# Tuning a helical minibinder against a YheE family protein

The binder covers a surface of strands, loops and a helical stretch on a YheE family protein from Bacillaceae, where aromatic and aliphatic side chains lie among acidic ones. It is an 80-residue minibinder that meets this surface with two helices.

Target sequence: MLTYFNIEKTLFKSQFSERYQFVLNYKGKDFKGLYHNGEIMWFNPQPLNSLKEKHFDKIESQVHKKMKAQLLH

Starting binder: SKLERLKELYRRNKRRYRRLKEEVEIFIKKYKEKKKKGELSEEEKKEAKEKFKEYIETMDKLSKSLLEIMKEYLKEKKKQ

Predicted complex (target, then binder):
């Protein structure tokens, strides 16, 4: 379960392919990344370096859910 | 396995990094064409400068991510 999730900024907004920079907190740790074309690119620190695989899978699923919800309205 | 997840993360990030680099190259080409024609206002020059900064900063972060994923992959592979 995420403590918070927020889109910090939208990159390359004009008529080109937008990327969404997000930040979240999971189990007391902050992670950041980009969301583009339904894919997540994690910035450092990498969640998989500090989280067990099942928690990594959960965090990726939650990012997809949060992004889909925010982009649909 | 952790090794397979690291491989997938690397491939995914590398693919998106290459896409971003291609977009930067297109942006630079379009900017140079407009500059050569004298079609850039001072506002357009300022906006382009901000976009270049965003591109460079984002590419730097992604390249650092790729290096960290590779480091962790090699570390994990040695455990096996």
């Amino acid at each position: 379960m995420l403590t918070y999730f927020n889109i910090e900024k939208t990159l390359f907004k004009s008529q080109f392919s937008e990327r969404y920079q997000f930040v979240l907190n999971y189990k007391g740790k902050d992670f950041k990344g980009l969301y583009h074309n339904g894919e997540i690119m994690w910035f450092n620190p990498q969640p998989l370096n500090s989280l067990k695989e099942k928690h990594f899978d959960k965090i990726e699923s939650q990012v997809h859910k949060k992004m889909k919800a925010q982009l649909l309205h | 396995s952790k090794l397979e997840r690291l491989k997938e993360l690397y491939r995914r990030n590398k693919r998106r990094y290459r896409r971003l680099k291609e977009e930067v190259e297109i942006f630079i080409k379009k900017y140079k064409e407009k500059k050569k024609k004298g079609e850039l206002s001072e506002e357009e020059k300022k906006e382009a400068k901000e976009k270049f900064k965003e591109y460079i900063e984002t590419m730097d972060k992604l390249s650092k991510s790729l290096l960290e994923i590779m480091k962790e992959y090699l570390k994990e592979k040695k455990k096996q």

The binder's first helix runs from the target's Leu48, Glu53 and Asp57, past Glu39 and Met41, toward Phe12. Its second helix returns from the target's Phe12, across Phe43, to Asn49.

All structures here are computer models, and every effect on binding is predicted by scoring them, not measured. Each trial mutates the parent sequence, the best binder so far, and is compared with it.

## The acidic helix and the Phe12 loop

Trial 1, S1N+R5E, is a far poorer predicted binder than the starting design. The binder's Arg5 lies against the target's Leu48 and Phe56 and forms salt bridges with Glu53 and Asp57. Neither Glu5 nor Asn1 holds a lasting contact, and the binder shifts to a different pose. Repulsion between Glu5 and the target's acids is a likely cause, although Asn1 may contribute.

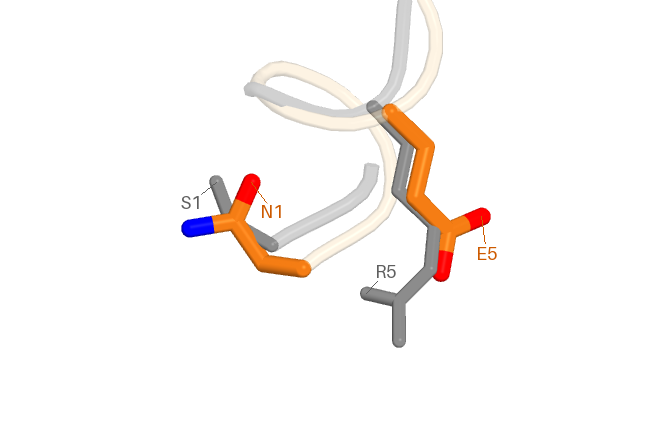
S1N+R5E, with the old binder laid onto the new pose and no target residue near enough to draw; close-ups show old side chains in gray, new ones in orange and target residues in blue. These views use one predicted model apiece and draw its polar contacts as dashes; the discussion ignores those that don't recur across predictions.

In trial 2, K51T+T58V is superior by the score and becomes the parent sequence. Thr51 keeps the hydrogen bond that Lys51 makes to the target's Ser14 and adds contact with Gln15. Where Thr58 only grazes the target, Val58 rests against its Phe12. Replacing a hydroxyl with a methyl plausibly suits that aromatic neighbor, but the two mutations cannot be credited separately.

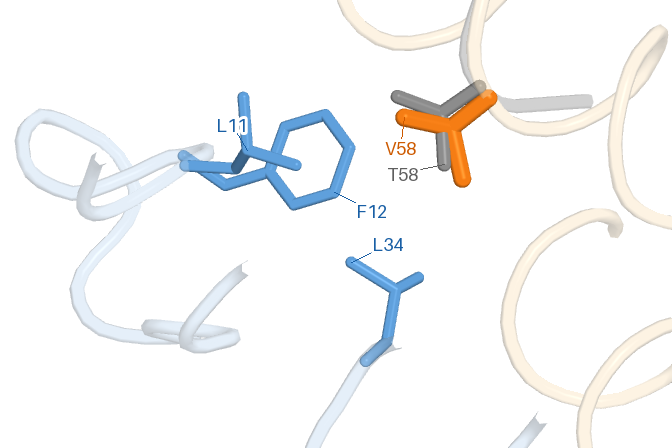
T58V beside the target's Leu11, Phe12 and Leu34.

## Around Leu48 and the Trp42 backbone

The predicted effect of K2R+S65A, trial 3, is neutral. Arg2 keeps the backbone hydrogen bond that Lys2 makes to the target's Glu53 and adds a bond to the backbone of Leu48. Ala65 gives up the serine's hydrogen bonds to the target's Trp42 backbone and Gln46. Either these changes offset each other or neither matters much.

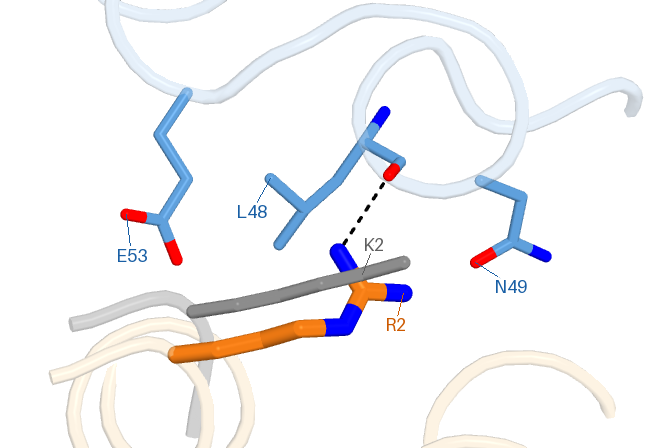
K2R near the target's Leu48, Asn49 and Glu53.

Trial 4, R5A+S65A+E72A, scores about level with the parent sequence. Ala5 still touches the target's Leu48 and Glu53 but cannot form salt bridges. Ala65 again loses the serine's bonds, and Ala72 scarcely reaches the target's Asn49. The Arg5 salt bridges thus appear dispensable, which suggests that trial 1 suffers more from introducing a negative charge than from removing a positive one.

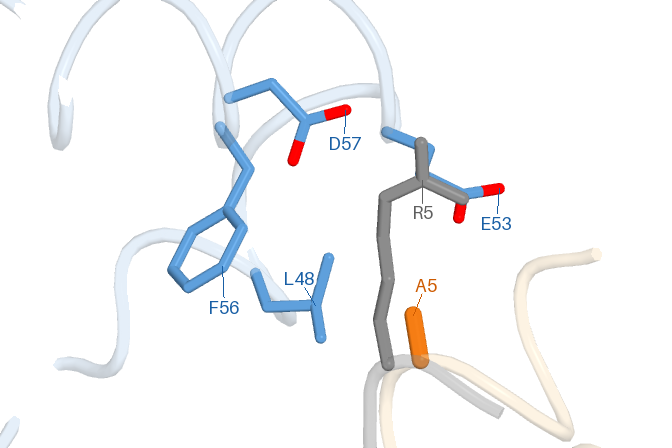
R5A facing the target's Leu48, Glu53, Phe56 and Asp57.

R15Y+E54A+E68D, in trial 5, is expected neither to help nor to hurt. Tyr15 loses the arginine's salt bridge to the target's Glu39. Ala54 stays against the target's Phe12 but loses the bond to its backbone and the contact with Leu11. The shorter Asp68 trades contact with the target's Gln46 for a hydrogen bond to Asn49.

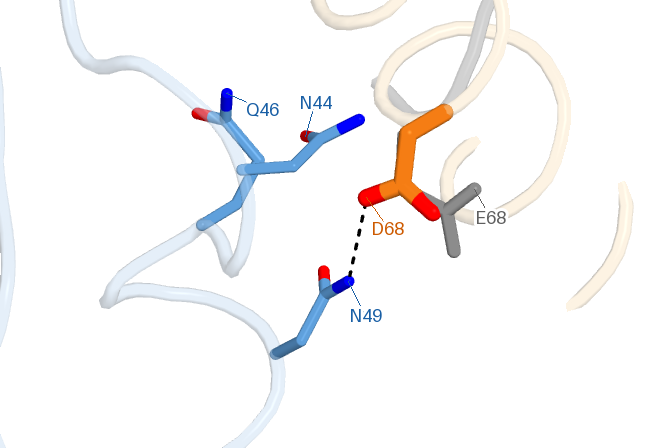
E68D with the target's Asn44, Gln46 and Asn49.

Trial 6 makes L9Q+E72S, and predicted binding is essentially unchanged. Leu9 touches the target's Phe56, whereas Gln9 hydrogen-bonds to Glu60 and to the backbone of Ile40 and Trp42. Ser72 replaces the glutamate's contact with the target's Asn49 by a hydrogen bond. Polar groups must shed water to pair up, which may explain why the new bonds bring no net gain.

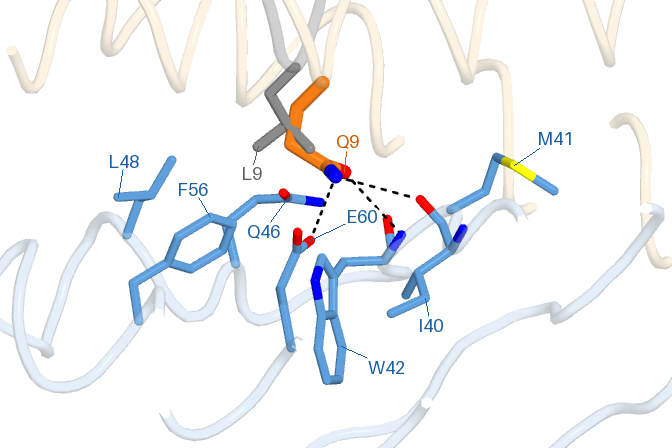
L9Q among target residues including Ile40, Trp42, Phe56 and Glu60.

For trial 7, R5N+S65Y, the predicted effect is strongly negative. The model cannot place the binder with confidence, so there are no new contacts to interpret. Since position 5 accepts alanine, suspicion falls on putting a large ring where Ser65 sits close to the target's backbone. Asn5 is not cleared, however.

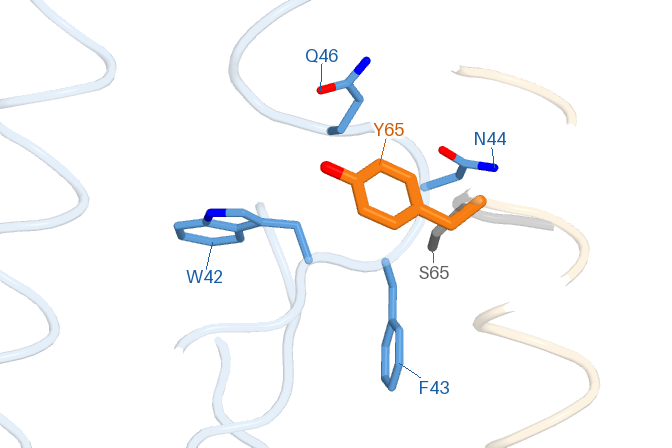
S65Y by the target's Trp42, Phe43, Asn44 and Gln46.

With K2R+K49E+S65A, trial 8 is an equivalent predicted binder to the parent sequence. Arg2 again bonds to the backbone of the target's Leu48, and Ala65 makes only glancing contact. The binder's position 49 stays off the target as either lysine or glutamate, so this charge reversal probably goes unnoticed at the interface.

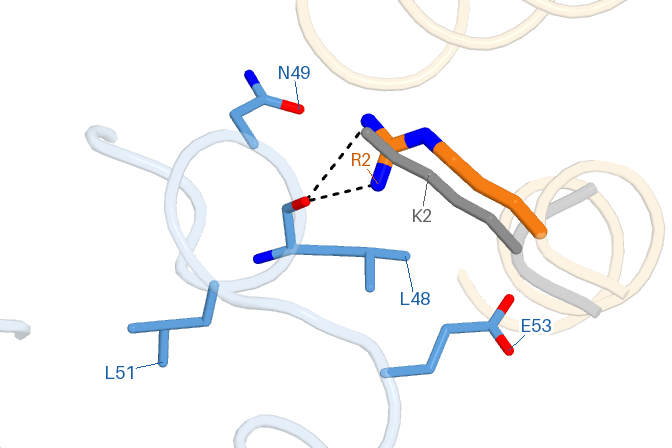
K2R alongside the target's Leu48, Asn49, Leu51 and Glu53.

Trial 9, S65A+E72S, also leaves the score about where it is. The hydrogen bonds of Ser65 disappear, and Ser72 gains one to the target's Asn49. Alanine at 65 has now been tolerated with several different partners, so the serine hydroxyl looks optional.

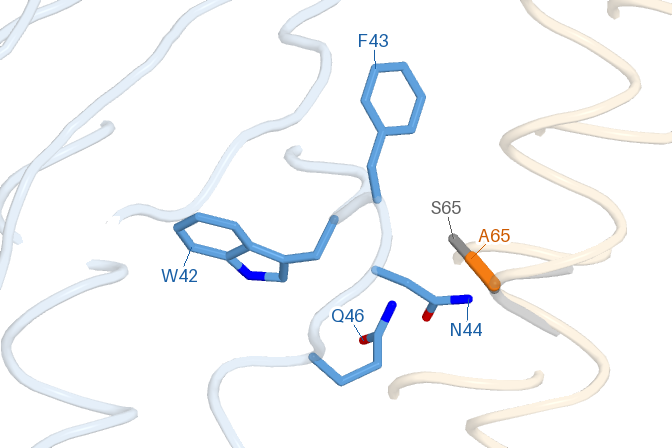
S65A opposite the target's Trp42, Phe43, Asn44 and Gln46.

## Contacts along both binder helices

K2G+E54Y+K61R, trial 10, is expected to hurt binding. Gly2 loses the backbone bond to the target's Glu53. Tyr54 touches the target's Leu11 but lets go of Phe12, while Arg61 lies against Phe43 as the lysine does. The binder's Arg12 and Arg15 also lose touch with the target's Glu39. Glycine may loosen the start of the helix, and tyrosine may fit poorly where alanine is accepted, but neither is tested alone.

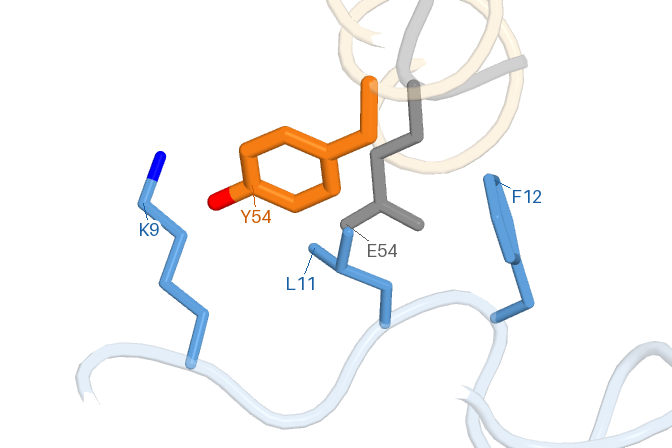
E54Y near the target's Lys9, Leu11 and Phe12.

Trial 11, K2H+S65Q, is markedly inferior by the score. His2 retains the backbone bond to the target's Glu53 and touches Leu48. Gln65 loses the serine's hydrogen bonds and only brushes the target from Met41 to Gln46. Alanine loses those bonds without penalty, so the bulk of glutamine is a likelier problem, with His2 a possible contributor.

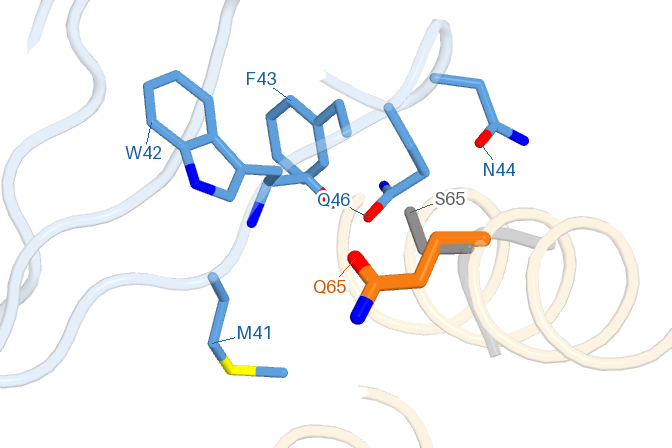
S65Q beside the target's Met41, Trp42, Phe43, Asn44 and Gln46.

In trial 12, R5K+R12A has no appreciable predicted effect. Lys5 keeps the salt bridge to the target's Asp57. Ala12 abandons the arginine's contacts with the target's Glu39, Ile40 and Glu60. Meanwhile, the binder's Arg16 takes up a bond to the Ile40 backbone, and its Arg19 replaces Arg15 in pairing with the target's Glu39. Neighboring arginines seem able to cover for one another.

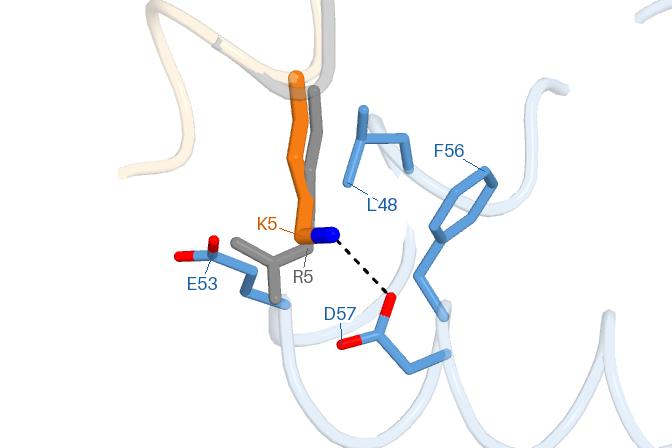
R5K facing the target's Leu48, Glu53, Phe56 and Asp57.

Trial 13, R19H+F27M, is on a par with the parent sequence by the score. The binder's position 19 hardly meets the target before or after. Phe27 lies against the target's Gln15, while Met27 reaches Phe16 instead. This edge of the interface appears to accept either a ring or a flexible nonpolar chain.

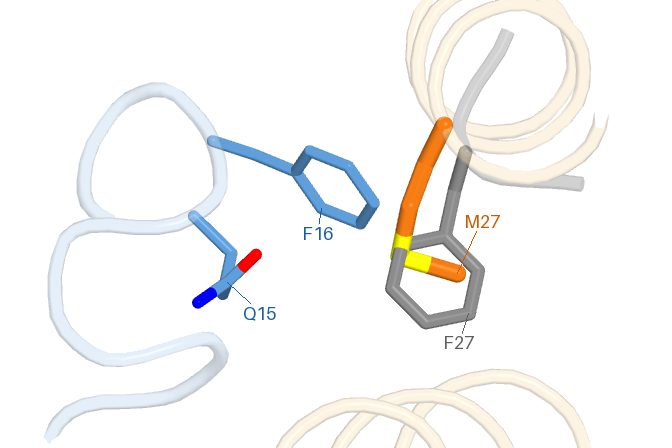
F27M with the target's Gln15 and Phe16.

A poorer predicted binder comes from K2H+R19E+S65T in trial 14. His2 behaves as before, and the binder's Glu19 remains at the margin. Thr65 touches the target's Phe43 but lacks the serine's hydrogen bonds. Its extra methyl may crowd the site, consistent with the tyrosine and glutamine results. Still, this trial shares His2 with trial 11, so the evidence against larger residues at 65 is not clean.

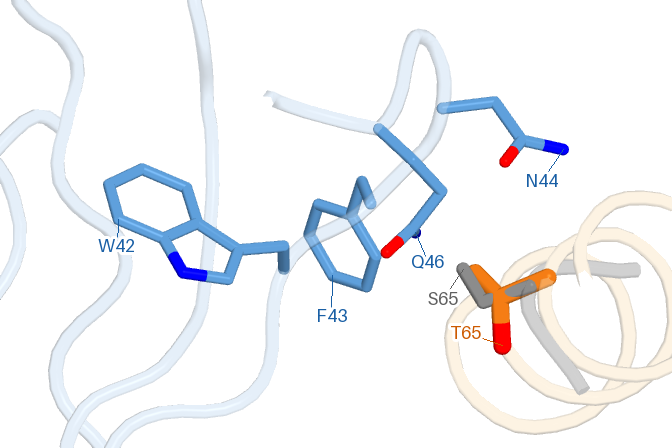
S65T against the target's Trp42, Phe43, Asn44 and Gln46.

Trial 15, E47D+S65A+L67K, makes little difference to predicted binding. Asp47 loses the glutamate's faint contact with the target's Ser14, and position 67 has no persistent partner as leucine or lysine. Ala65 again forgoes the serine's bonds, and the binder's Arg15 drops its salt bridge to the target's Glu39.

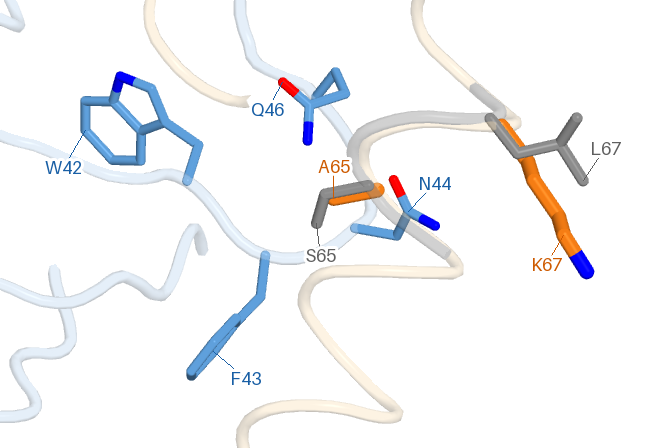
S65A+L67K, shown with the target's Trp42, Phe43, Asn44 and Gln46.

For R15K+S65A+E72S, trial 16, the predicted effect is negligible. This is trial 9 with Lys15 added, and the lysine fails to hold the arginine's salt bridge to the target's Glu39. The matching outcomes suggest that this bridge contributes little, perhaps because it is exposed to water.

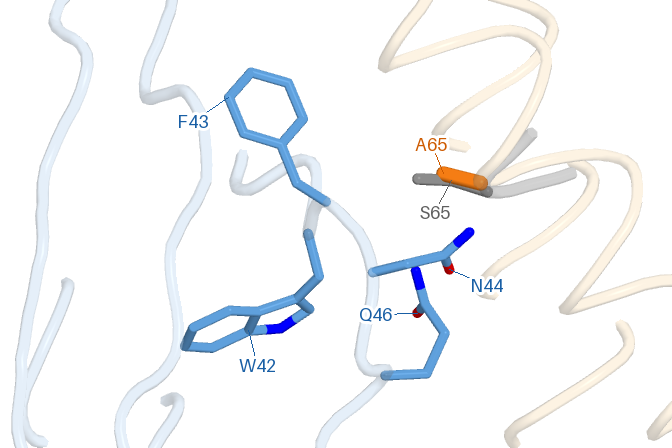
S65A near the target's Trp42, Phe43, Asn44 and Gln46.

## The Phe12 and Leu48 ends of the interface

Trial 17, N13T+Y55K, is neither a better nor a poorer predicted binder. Thr13 preserves the asparagine's contact with the target's Met41, and Lys55 takes the tyrosine's place against Phe12. The hydrocarbon stem of lysine can plausibly stand in for a ring here, even though the binder's Phe27 and Thr51 lose contact with the target's Gln15.

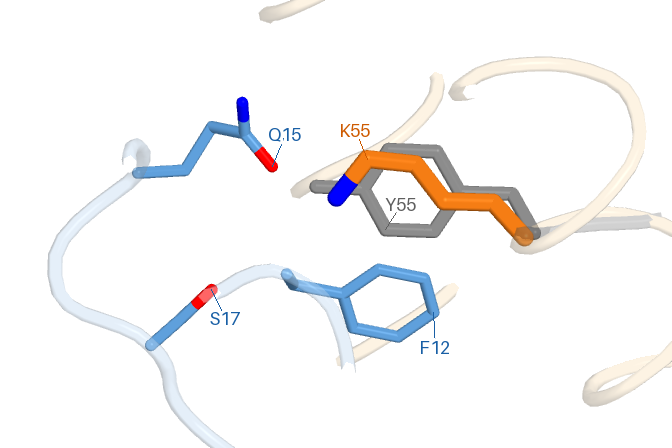
Y55K beside the target's Phe12, Gln15 and Ser17.

In trial 18, L6F+E39L+E72S has a positive predicted effect and becomes the parent sequence. Phe6 succeeds leucine against the target's Leu48, and Ser72 hydrogen-bonds to Asn49. The binder's position 39, in a loop, stays clear of the target as glutamate or leucine. Nearer the N terminus, the binder's Ser1 gains a backbone bond to the target's Glu53, Lys2 bonds to the Leu48 backbone, and Leu9 regains contact with Leu48. Val58, however, slips off the target's Phe12.

Ser72 has brought no gain in earlier combinations, so a snugger fit of Phe6 around the target's Leu48 is an attractive explanation. An indirect effect of Leu39 remains possible.

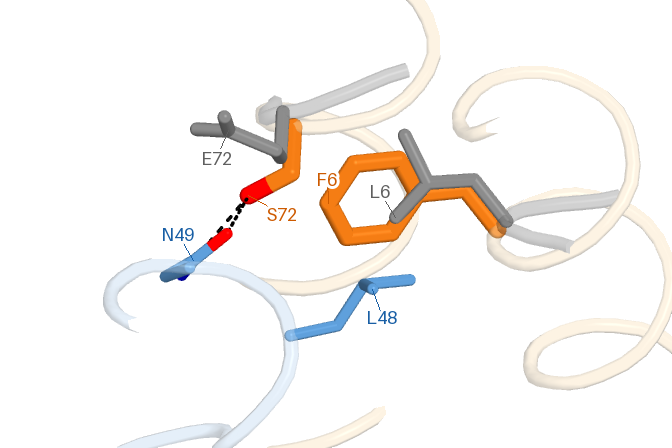
L6F+E72S with the target's Leu48 and Asn49.

Trial 19, K2R+F52L, is inferior by the score to this new parent sequence. Arg2 keeps the lysine's hydrogen bonds and adds one to the backbone of the target's Leu51. The binder's position 52 has no stable target contact in either form. Elsewhere, Ser1 loses its bond to the target's Glu53, and Leu20 parts from the target's Phe16 and Arg19. Arg2 is tolerated in earlier trials, so Leu52 may be disturbing the binder's own packing, though the contacts do not settle this.

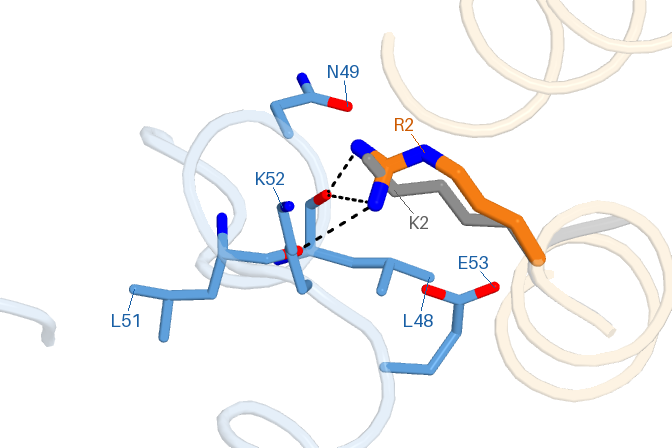
K2R among the target's Leu48, Asn49, Leu51, Lys52 and Glu53.

## The whole interface

The best design comes from trial 18 and carries L6F+E39L+K51T+T58V+E72S. It is a better predicted binder than the starting design, and its interface is modelled with confidence.

Final binder: SKLERFKELYRRNKRRYRRLKEEVEIFIKKYKEKKKKGLLSEEEKKEAKETFKEYIEVMDKLSKSLLEIMKSYLKEKKKQ

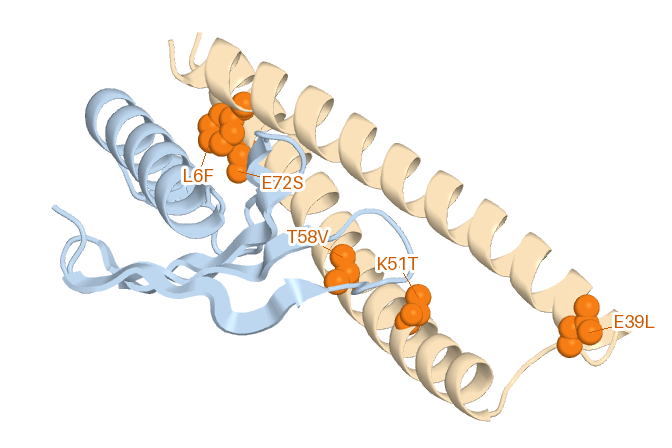
The final complex, with the target in pale blue, the binder in pale orange and side chains that differ from the start as orange spheres.

The predictions favor nonpolar cover for the target's hydrophobic side chains. The binder's Phe6 and Leu9 meet the target's Leu48, and Leu62 meets Leu34 and Phe43. Binder residues Leu20, Val24, Phe27, Thr51 and Tyr55 gather around the target's Phe12, Gln15 and Phe16. Both improving trials enlarge or add nonpolar side chains near Leu48 or Phe12, though always alongside other mutations. Position 9 also accepts glutamine, 27 methionine and 55 lysine.

Facing the target's acids, the predictions favor lysine at binder position 2, with arginine tolerated in some backgrounds, and arginine, lysine or alanine at 5. The binder's Arg12 and Arg16 pair with the target's Glu60 and Glu39, and its Glu23 with the target's Arg19. The salt bridges from positions 5, 12 and 15 appear expendable. Position 65 is best kept small, as serine or alanine, beside the target's Trp42 backbone, while a short serine at 72 is enough to reach Asn49.

The predictions count most clearly against a negative charge at binder position 5 and anything larger than serine at 65. Glycine or histidine at 2, asparagine at 5, tyrosine at 54 and leucine at 52 also warrant caution, since each appears only in poorer predicted binders, though never alone.